Side-chain swaps in a nanobody against a peptidase S26 protein

A phenylalanine on a strand of the target sits at the heart of this site, where the starting nanobody's framework and all three of its binding loops (CDR1, CDR2 and CDR3) meet. The target is a peptidase S26 domain-containing protein from Alphaproteobacteria. All structures and binding effects here are computed; none is measured.

Target sequence: MARGSLIFFEPPGSPLLDKHFGEGPHLFGKRVLGLPGDVVSHEGAQVRVNGRVVGTRLEQTRLGLRLSPGPEGLIPRGCYYVGSDHPRGFDSRYAEVGFACSGQILGSGRAIL

Starting nanobody: EVQLVESGGGLVQPGRSLTLSCAASGFTVSNYIMGWYRQAPGKQRELVAAIYRGEVVDIDSVRGRFTISRDNAKNSIYLQMNSLRPEDTALYYCARLPDEGGLYPFTEYWGQGTQVTVSS

This is the structural model for those sequences.
């Protein structure tokens, strides 16, 4: 798994996901922005991986549901910080997604030319 | 004004192949993550293939039997399904996923679906 890889993974179930997507397993496609051993920190609303800003947290979703700050510290073995710099990205900046770990990953991108 | 129209479904025998098509209008498919989902009766919807720019995402549940492709000139995506099995019987949907920032898996834009039935 390389930095920048596109992955599809299944985040933990939650009422927020059910409200936005209905019941059932949910599947997310995101980019790997942090690798195992990288350090995640939050400064105000900014989220950083090894000191580099990778996103900014919003307080709520488009439907008005509250969002919680995601995990900080060392990214565990087999886990990844996933997301983008998109202002409304729903990804590892929030606890509702958390890190994407090996057992949750359904597939990763490969180049076609 | 976004529309996605699936076609190419039908009744096929096990072991055969089928190509699904999805014609898109109101947006340019190469700018978005596009995917094929399926839903069998009594089961949850599942992603079976995705494409974004120069990358495809292979989904482990279909283990290389399904291949997504894109024709930018026709603003269309396709799903080549090989070695079809009865468990592949489902309603297949083309979907535009939100850009990298959006929430999944219910995309804002879905087609009506095309039925694939694999039976003797």
């Amino acid at each position: 798994m390389a930095r920048g890889s596109l992955i599809f993974f299944e985040p933990p179930g939650s009422p927020l996901l059910d409200k936005h997507f209905g019941e059932g397993p949910h599947l997310f496609g995101k980019r790997v922005l942090g690798l195992p051993g990288d350090v995640v920190s939050h400064e105000g609303a900014q989220v950083r991986v090894n000191g580099r800003v990778v996103g900014t947290r919003l307080e709520q979703t488009r439907l008005g549901l509250r969002l919680s700050p995601g995990p900080e510290g060392l990214i565990p073995r087999g886990c990844y910080y996933v997301g983008s710099d998109h202002p409304r990205g729903f990804d590892s900046r929030y606890a509702e997604v958390g890190f994407a770990c090996s057992g949750q990953i359904l597939g990763s991108g490969r180049a076609i030319l | 004004e976004v529309q996605l129209v699936e076609s190419g479904g039908g009744l096929v025998q096990p072991g055969r192949s089928l190509t699904l098509s999805c014609a898109a209008s109101g947006f340019t498919v190469s700018n978005y993550i596009m995917g094929w989902y399926r839903q069998a009766p009594g089961k949850q919807r599942e992603l079976v293939a995705a494409i974004y720019r120069g990358e495809v995402v292979d989904i482990d549940s279909v283990r290389g039997r399904f291949t997504i492709s894109r024709d930018n000139a026709k603003n269309s995506i396709y799903l080549q399904m090989n070695s079809l099995r009865p468990e592949d019987t489902a309603l297949y949907y083309c979907a535009r996923l939100p850009d990298e920032g959006g929430l999944y898996p219910f995309t804002e834009y879905w087609g009506q679906g095309t039925q694939v039935t694999v039976s003797s």

Numbering runs sequentially along each chain, not by an antibody scheme, and every swap is in the binder. The central phenylalanine is target Phe8. At the start, CDR2 lies along target Gly107 to Ile112, while CDR3 reaches toward target Phe21, Lys30 and Phe90.

Trial 1. What do Leu103→Ile, Tyr104→Gly and Glu108→Pro, all in CDR3, do to the starting design?

Result: Predicted affinity rises sharply, and this becomes the best design so far. Binder Leu103 lay against target His20, Phe21 and Phe90; Ile103 meets target His86, Arg88 and Phe90 and forms a backbone hydrogen bond with the last. Binder position 104 only grazes the target before and after, and 108 has no steady contact. Nearby, binder Gly102 gains a hydrogen bond to target Lys30. The loop seems better seated, though no single swap can be credited.

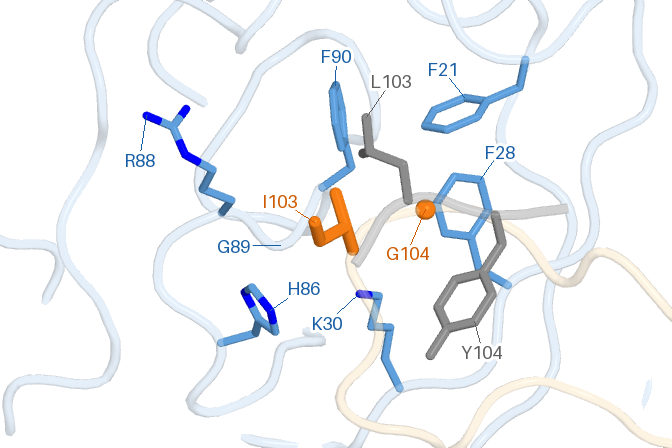
Leu103→Ile and Tyr104→Gly near target Phe21, His86 and Phe90, with old side chains gray, new ones orange and target residues blue. In every panel, a dashed line is a polar contact in that particular model; a bond that most other predictions lack is treated as absent in the text.

Trial 2. How does the best design so far respond to Arg53→Gly in CDR2?

Result: Computed binding goes far down. Neither residue holds a steady target contact, but binder Ile59 and Asp60 both lose hold of target Leu106. Glycine may loosen the loop, which would make the effect indirect.

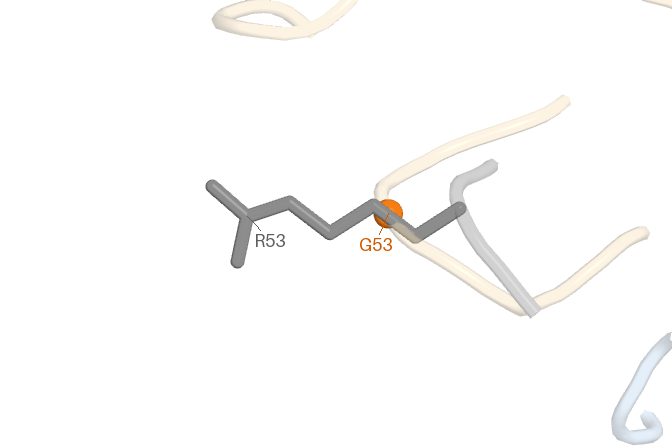
Arg53→Gly, with no target residue near enough to draw.

Trial 3. What follows from Tyr52→Arg and Glu55→Thr in CDR2, with Leu97→Asp in CDR3?

Result: The calculation strongly disfavors the set and cannot place the binder reliably. Binder Tyr52 had rested on target Leu6, and binder Glu55 had formed a salt bridge with target Arg31. Losing that charge pair, or putting charges near target Leu6 and Phe8, could each be costly.

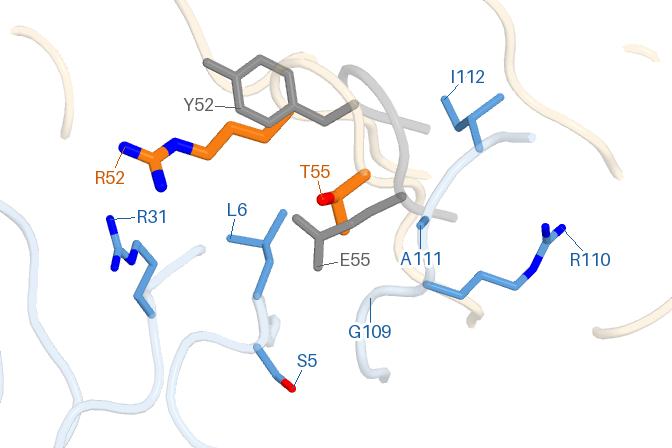
Glu55→Thr and Tyr52→Arg beside target Leu6, Arg31 and Arg110.

Trial 4. How do Tyr52→Ile in CDR2 and Gly101→Ile and Phe106→Tyr in CDR3 fare?

Result: Predicted affinity falls steeply, with no dependable structure to inspect. Binder Phe106 had nestled among target Phe8, Leu27, Phe28 and Gly29, its backbone hydrogen-bonded to that leucine. Disturbing this fit is one possible cause, but the other two swaps may contribute.

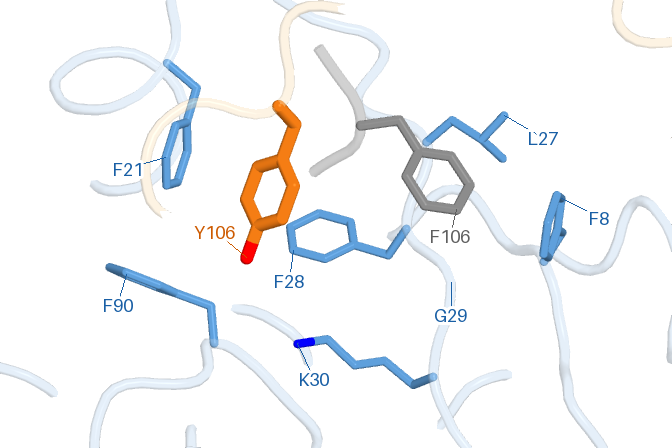
Phe106→Tyr near target Phe8, Leu27 and Phe28, with the variant laid onto the earlier design's pose.

Trial 5. Does Asp58→Gln in CDR2 matter on its own?

Result: It is expected to hurt a great deal. Binder Asp58 formed a salt bridge with target Arg110, which the neutral glutamine only brushes. The binder shifts, bringing its own Arg63 close to that target arginine. Lost attraction and new repulsion plausibly add up in this pose.

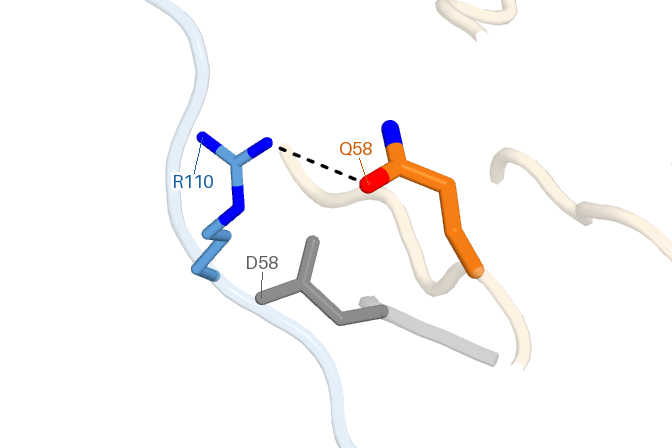
Asp58→Gln beside target Arg110.

Trial 6. What about Val57→His and Asp58→Asn in CDR2, with Gly104→Arg in CDR3?

Result: Computed binding drops heavily, and the binder's placement is uncertain. Binder Val57 had fitted against target Leu6, Phe8, Gly107 and Ser108, a spot that may not accept a larger, polar ring. Asparagine also lacks the charge that paired with target Arg110, and arginine adds bulk to CDR3. These effects cannot be separated.

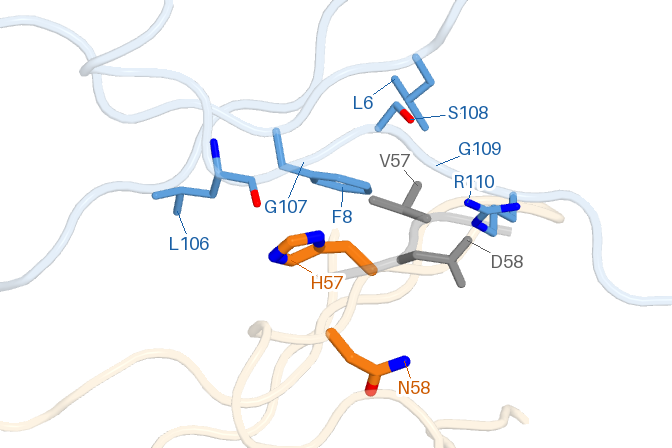
Val57→His and Asp58→Asn near target Leu6, Phe8 and Arg110.

Trial 7. What does Phe106→Tyr do alone?

Result: The swap is strongly disfavored by the calculation. Binder Tyr106 leaves the patch around target Phe8 and Leu27, gives up the backbone hydrogen bond, and lies against target Phe21. Tyrosine adds only a hydroxyl, so the patch probably lacks room or a polar partner for it. This swap could be enough to account for trial 4.

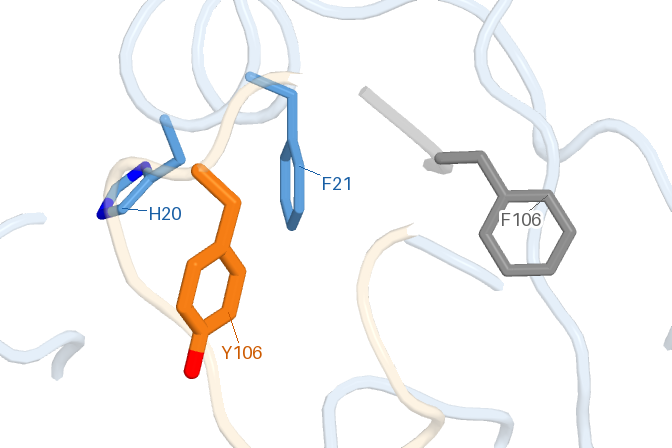
Phe106→Tyr near target His20 and Phe21, with the old binder laid onto the new pose.

Trial 8. What happens with Ile103→Arg in CDR3?

Result: Predicted affinity rises, making this the best design so far. Binder Arg103 keeps isoleucine's contacts with target His86, Arg88 and Phe90, including the backbone hydrogen bond, and also reaches target Phe21. Binder Gly102 gains a hydrogen bond to target Ser84. The longer side chain may help by spanning the two target phenylalanines.

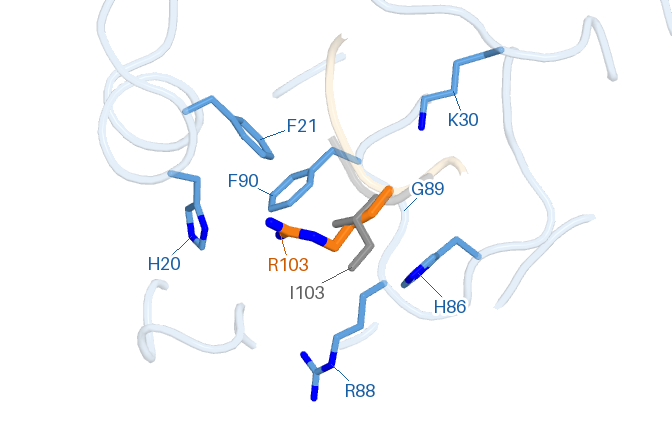
Ile103→Arg among target Phe21, His86, Arg88 and Phe90.

Trial 9. With binder Arg103 in place, what does Arg53→Gly do?

Result: Computed binding again goes far down. Either residue only skims target Ile112, and binder Glu55 loses its hydrogen bond to the backbone of target Leu6. Direct contacts explain little, but the repeated outcome suggests that the arginine supports the shape of CDR2.

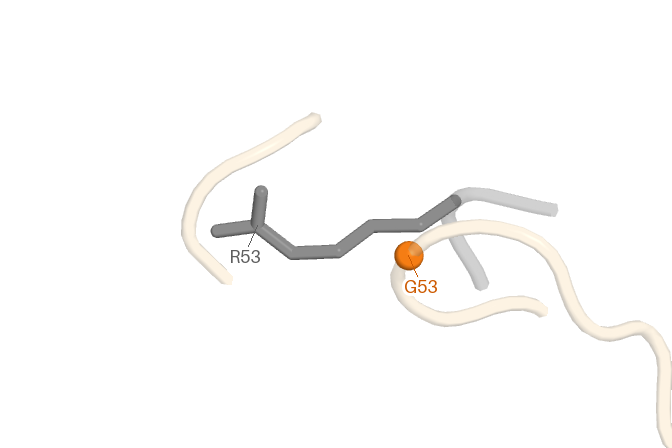
Arg53→Gly, with no target residue within drawing distance.

Trial 10. How do Tyr52→Val, Arg53→Gly and Phe106→Leu act together?

Result: They are expected to hurt badly. Binder Val52 has only a light touch on target Leu6, where tyrosine rested firmly, and binder Leu106 moves from the patch at target Phe8 to target Phe21 and Arg62. Since Arg53→Gly is very costly alone, the other swaps are hard to judge.

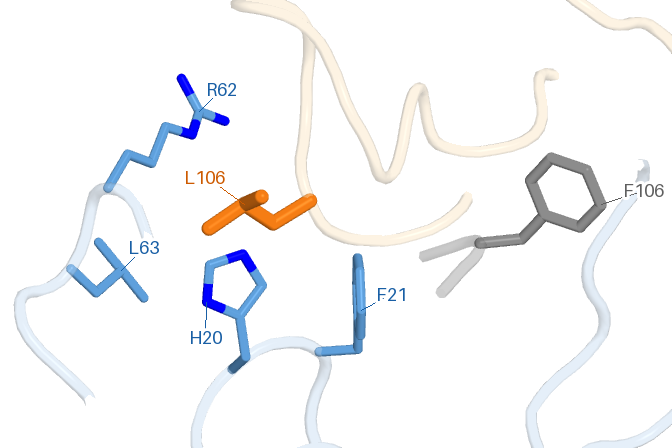
Phe106→Leu near target Phe21 and Arg62, with the old binder laid onto the new pose.

Trial 11. And Tyr52→Ser, Arg103→Asp and Phe106→Leu?

Result: Predicted affinity falls. This time binder Leu106 keeps all of phenylalanine's partners, so leucine can occupy that patch. However, binder Asp103 no longer lies against target Phe21 or Phe90, though its backbone hydrogen bond survives, and binder Ser52 scarcely reaches target Leu6. Short polar side chains probably cover these nonpolar surfaces poorly.

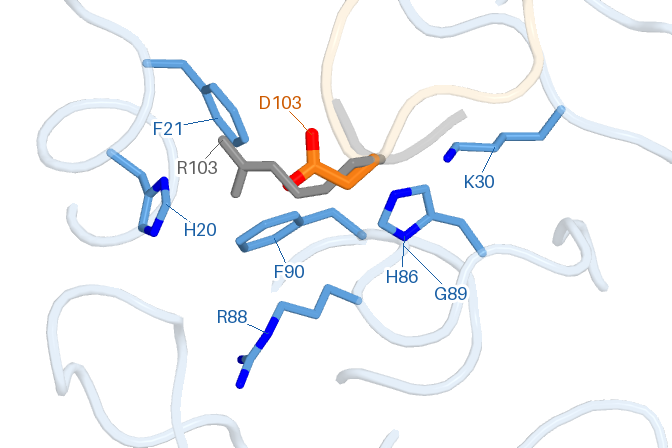
Arg103→Asp among target Phe21, His86, Arg88 and Phe90.

Trial 12. What comes of Ile33→Ala in CDR1, with Pro98→Asp and Arg103→Ile in CDR3?

Result: The calculation favors this set, which is carried forward as the best design so far. Binder Ile103 gives up target Phe21 but gains a backbone hydrogen bond to target Lys30. Binder Ala33 and Asp98 make no steady target contact. Because arginine beat isoleucine in trial 8, the gain may come from positions 33 or 98 adjusting the loops, though the contacts do not establish this.

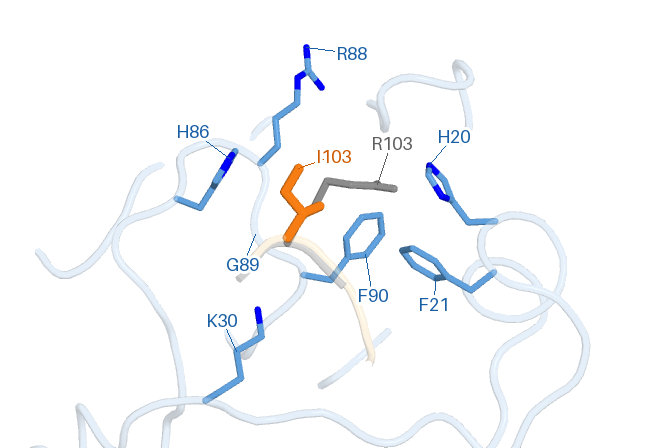
Arg103→Ile near target Lys30, His86, Arg88 and Phe90.

Trial 13. What is the effect of Phe106→Val alone?

Result: Computed binding goes down. Binder Val106 still touches target Leu27 and hydrogen-bonds to its backbone, but loses target Phe8, Phe28 and Gly29. Valine is nonpolar yet apparently too short to fill the space.

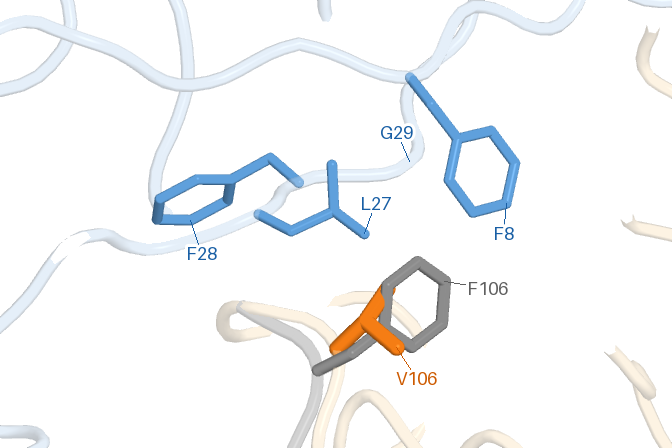
Phe106→Val beside target Phe8, Leu27, Phe28 and Gly29.

Trial 14. How does Val56→Ala in CDR2 combine with Pro105→Ser and Phe106→Ser in CDR3?

Result: A large fall in predicted affinity follows. Binder Pro105 had rested on target Phe21, His26 and Phe28. The two serines manage only a backbone hydrogen bond to target Leu27 and a glancing touch on target Phe21. Binder Ala56 keeps its backbone bond but loses side-chain contact with target Arg110 and Ile112. Lost nonpolar contact is the likely common thread.

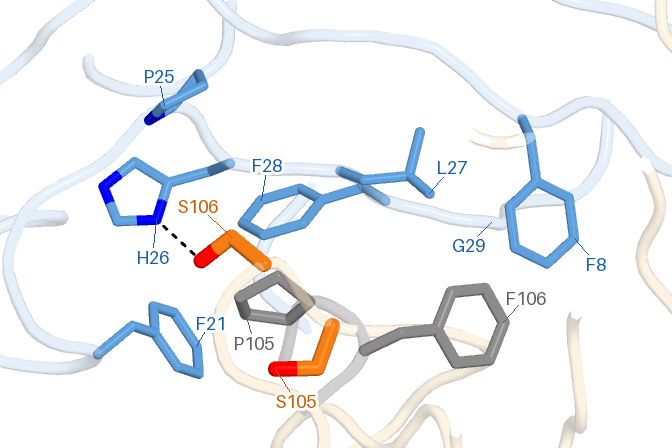
Pro105→Ser and Phe106→Ser near target Phe8, Phe21, Leu27 and Phe28.

Trial 15. What do Asp58→Thr in CDR2 and Gly102→Ser and Gly104→Ile in CDR3 bring?

Result: The variant is heavily disfavored by the calculation, which finds no trustworthy arrangement. Threonine cannot form the salt bridge to target Arg110. The two binder glycines lay close to target Lys30, where side chains might crowd the interface or strain the loop. Any of the three swaps could be responsible.

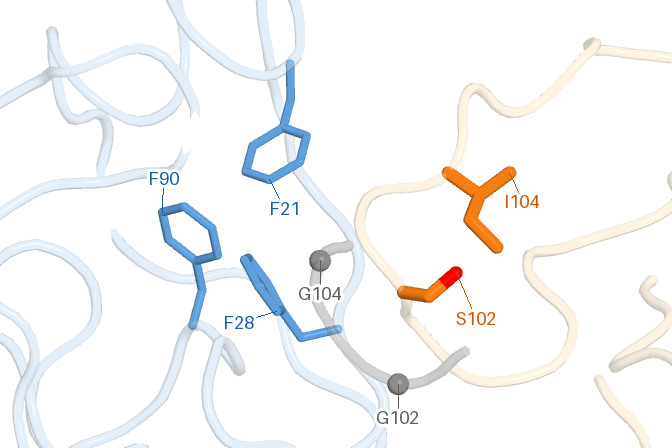
Gly102→Ser and Gly104→Ile near target Phe21, Phe28 and Phe90, with the variant laid onto the earlier design's pose.

Trial 16. What about Ile51→Trp and Val56→Ser in CDR2, with Pro105→His in CDR3?

Result: Predicted affinity stays about level, and the swaps are not kept. Binder Trp51 touches target Ile112 as isoleucine did. Binder His105 retains proline's partners and adds a hydrogen bond to target His26, while binder Ser56 keeps only its backbone bond to target Arg110. Gains and losses may cancel.

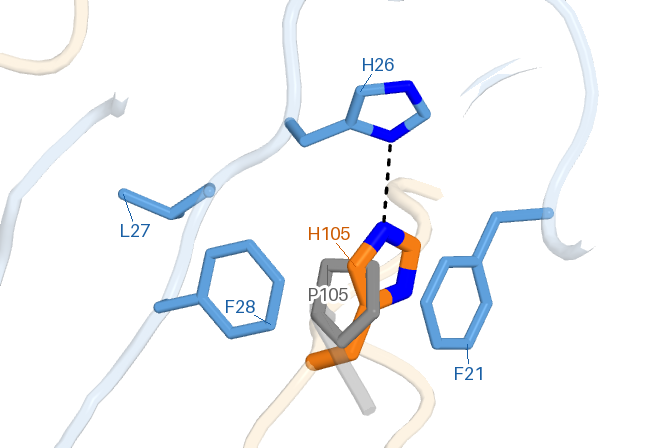
Pro105→His beside target Phe21, His26 and Phe28.

Trial 17. How do Val56→Ala in CDR2 and Glu100→Leu and Pro105→Leu in CDR3 fare?

Result: This combination is expected to hurt. Both binder leucines touch target Phe21, but binder Ile103 loses its side-chain contact and backbone bond with target Phe90. Binder Ala56 again sheds valine's side-chain contacts. New nonpolar contact seemingly does not repay these losses.

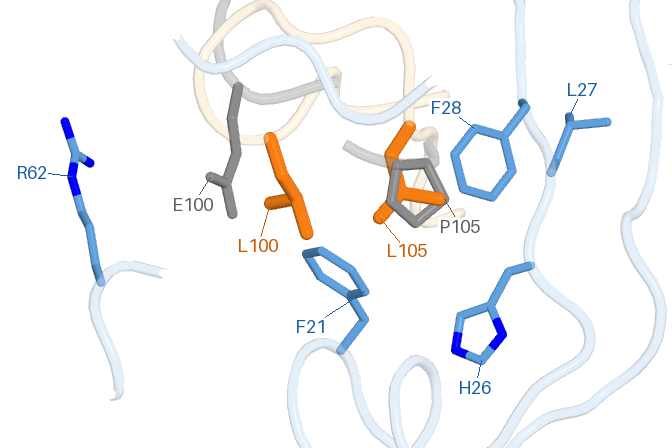
Pro105→Leu and Glu100→Leu near target Phe21, His26, Phe28 and Arg62.

Trial 18. What follows from Gly54→Glu and Asp58→Tyr in CDR2, with Ile103→Phe in CDR3?

Result: Computed binding hardly moves, so the best design so far stands. Binder Glu54 preserves the backbone hydrogen bond with target Ile112. Binder Tyr58 forfeits the salt bridge to target Arg110, while binder Phe103 adds contact with target Phe21. Thus the salt bridge is not indispensable, perhaps because the other swaps compensate.

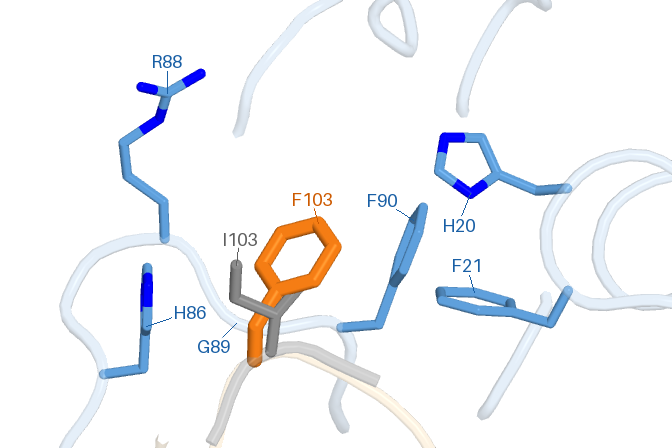
Ile103→Phe among target Phe21, His86, Arg88 and Phe90.

Trial 19. Does Glu100→Asp in CDR3 change anything?

Result: The calculation shows little preference, and the swap is left behind. Binder Glu100 only brushed target Phe21 and Arg62, and the shorter aspartate has no steady contact, so there was probably little to lose.

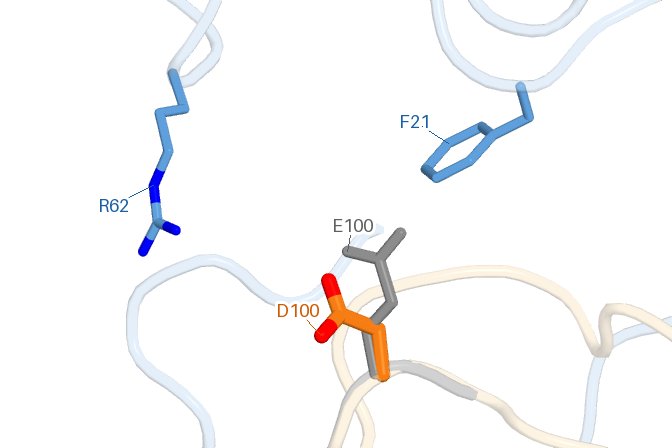
Glu100→Asp near target Phe21 and Arg62.

The best design overall comes from trial 12. It differs from the start by Ile33→Ala, Pro98→Asp, Leu103→Ile, Tyr104→Gly and Glu108→Pro. Its predicted binding is far better than the starting design's, and its interface is modelled with confidence.

Final nanobody: EVQLVESGGGLVQPGRSLTLSCAASGFTVSNYAMGWYRQAPGKQRELVAAIYRGEVVDIDSVRGRFTISRDNAKNSIYLQMNSLRPEDTALYYCARLDDEGGIGPFTPYWGQGTQVTVSS

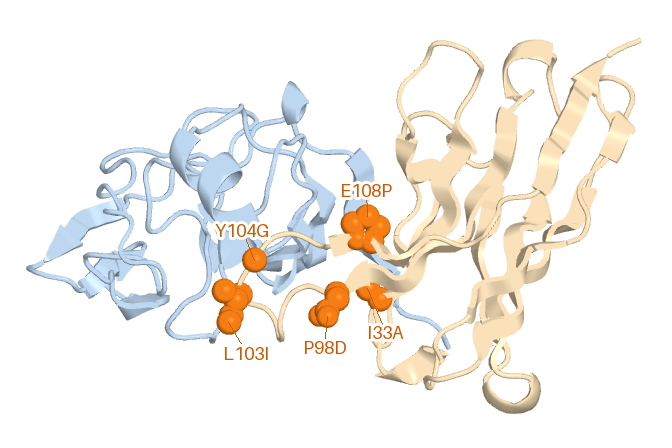
The whole final complex, with the target pale blue, the binder pale orange and side chains that differ from the start as orange spheres.

The predictions favor a binder that combines backbone hydrogen bonds with well-fitted nonpolar side chains. In CDR3, the clearest preference is phenylalanine at 106, against target Phe8, Leu27, Phe28 and Gly29. Binder position 103 suits a side chain large enough to cover target Phe90: isoleucine, arginine and phenylalanine all do, with arginine ahead of isoleucine in the one direct comparison. Binder Pro105 covers target Phe21, His26 and Phe28, and histidine appears tolerable there. The best design has glycines at 102 and 104, though neither is tested alone.

In CDR2, the predictions favor backbone pairing with target Arg110 and Ile112, binder Tyr52 and Val57 over target Leu6 and Phe8, and acidic side chains at binder 55 and 58 facing target Arg31 and Arg110. Binder Arg53 is worth keeping despite its scant contact.

By the calculation, the clearest things to avoid in the binder are tyrosine or valine at 106, glycine at 53 and glutamine at 58. Combined swaps also argue, less firmly, against aspartate at 103, bulk at 104 and replacing Tyr52.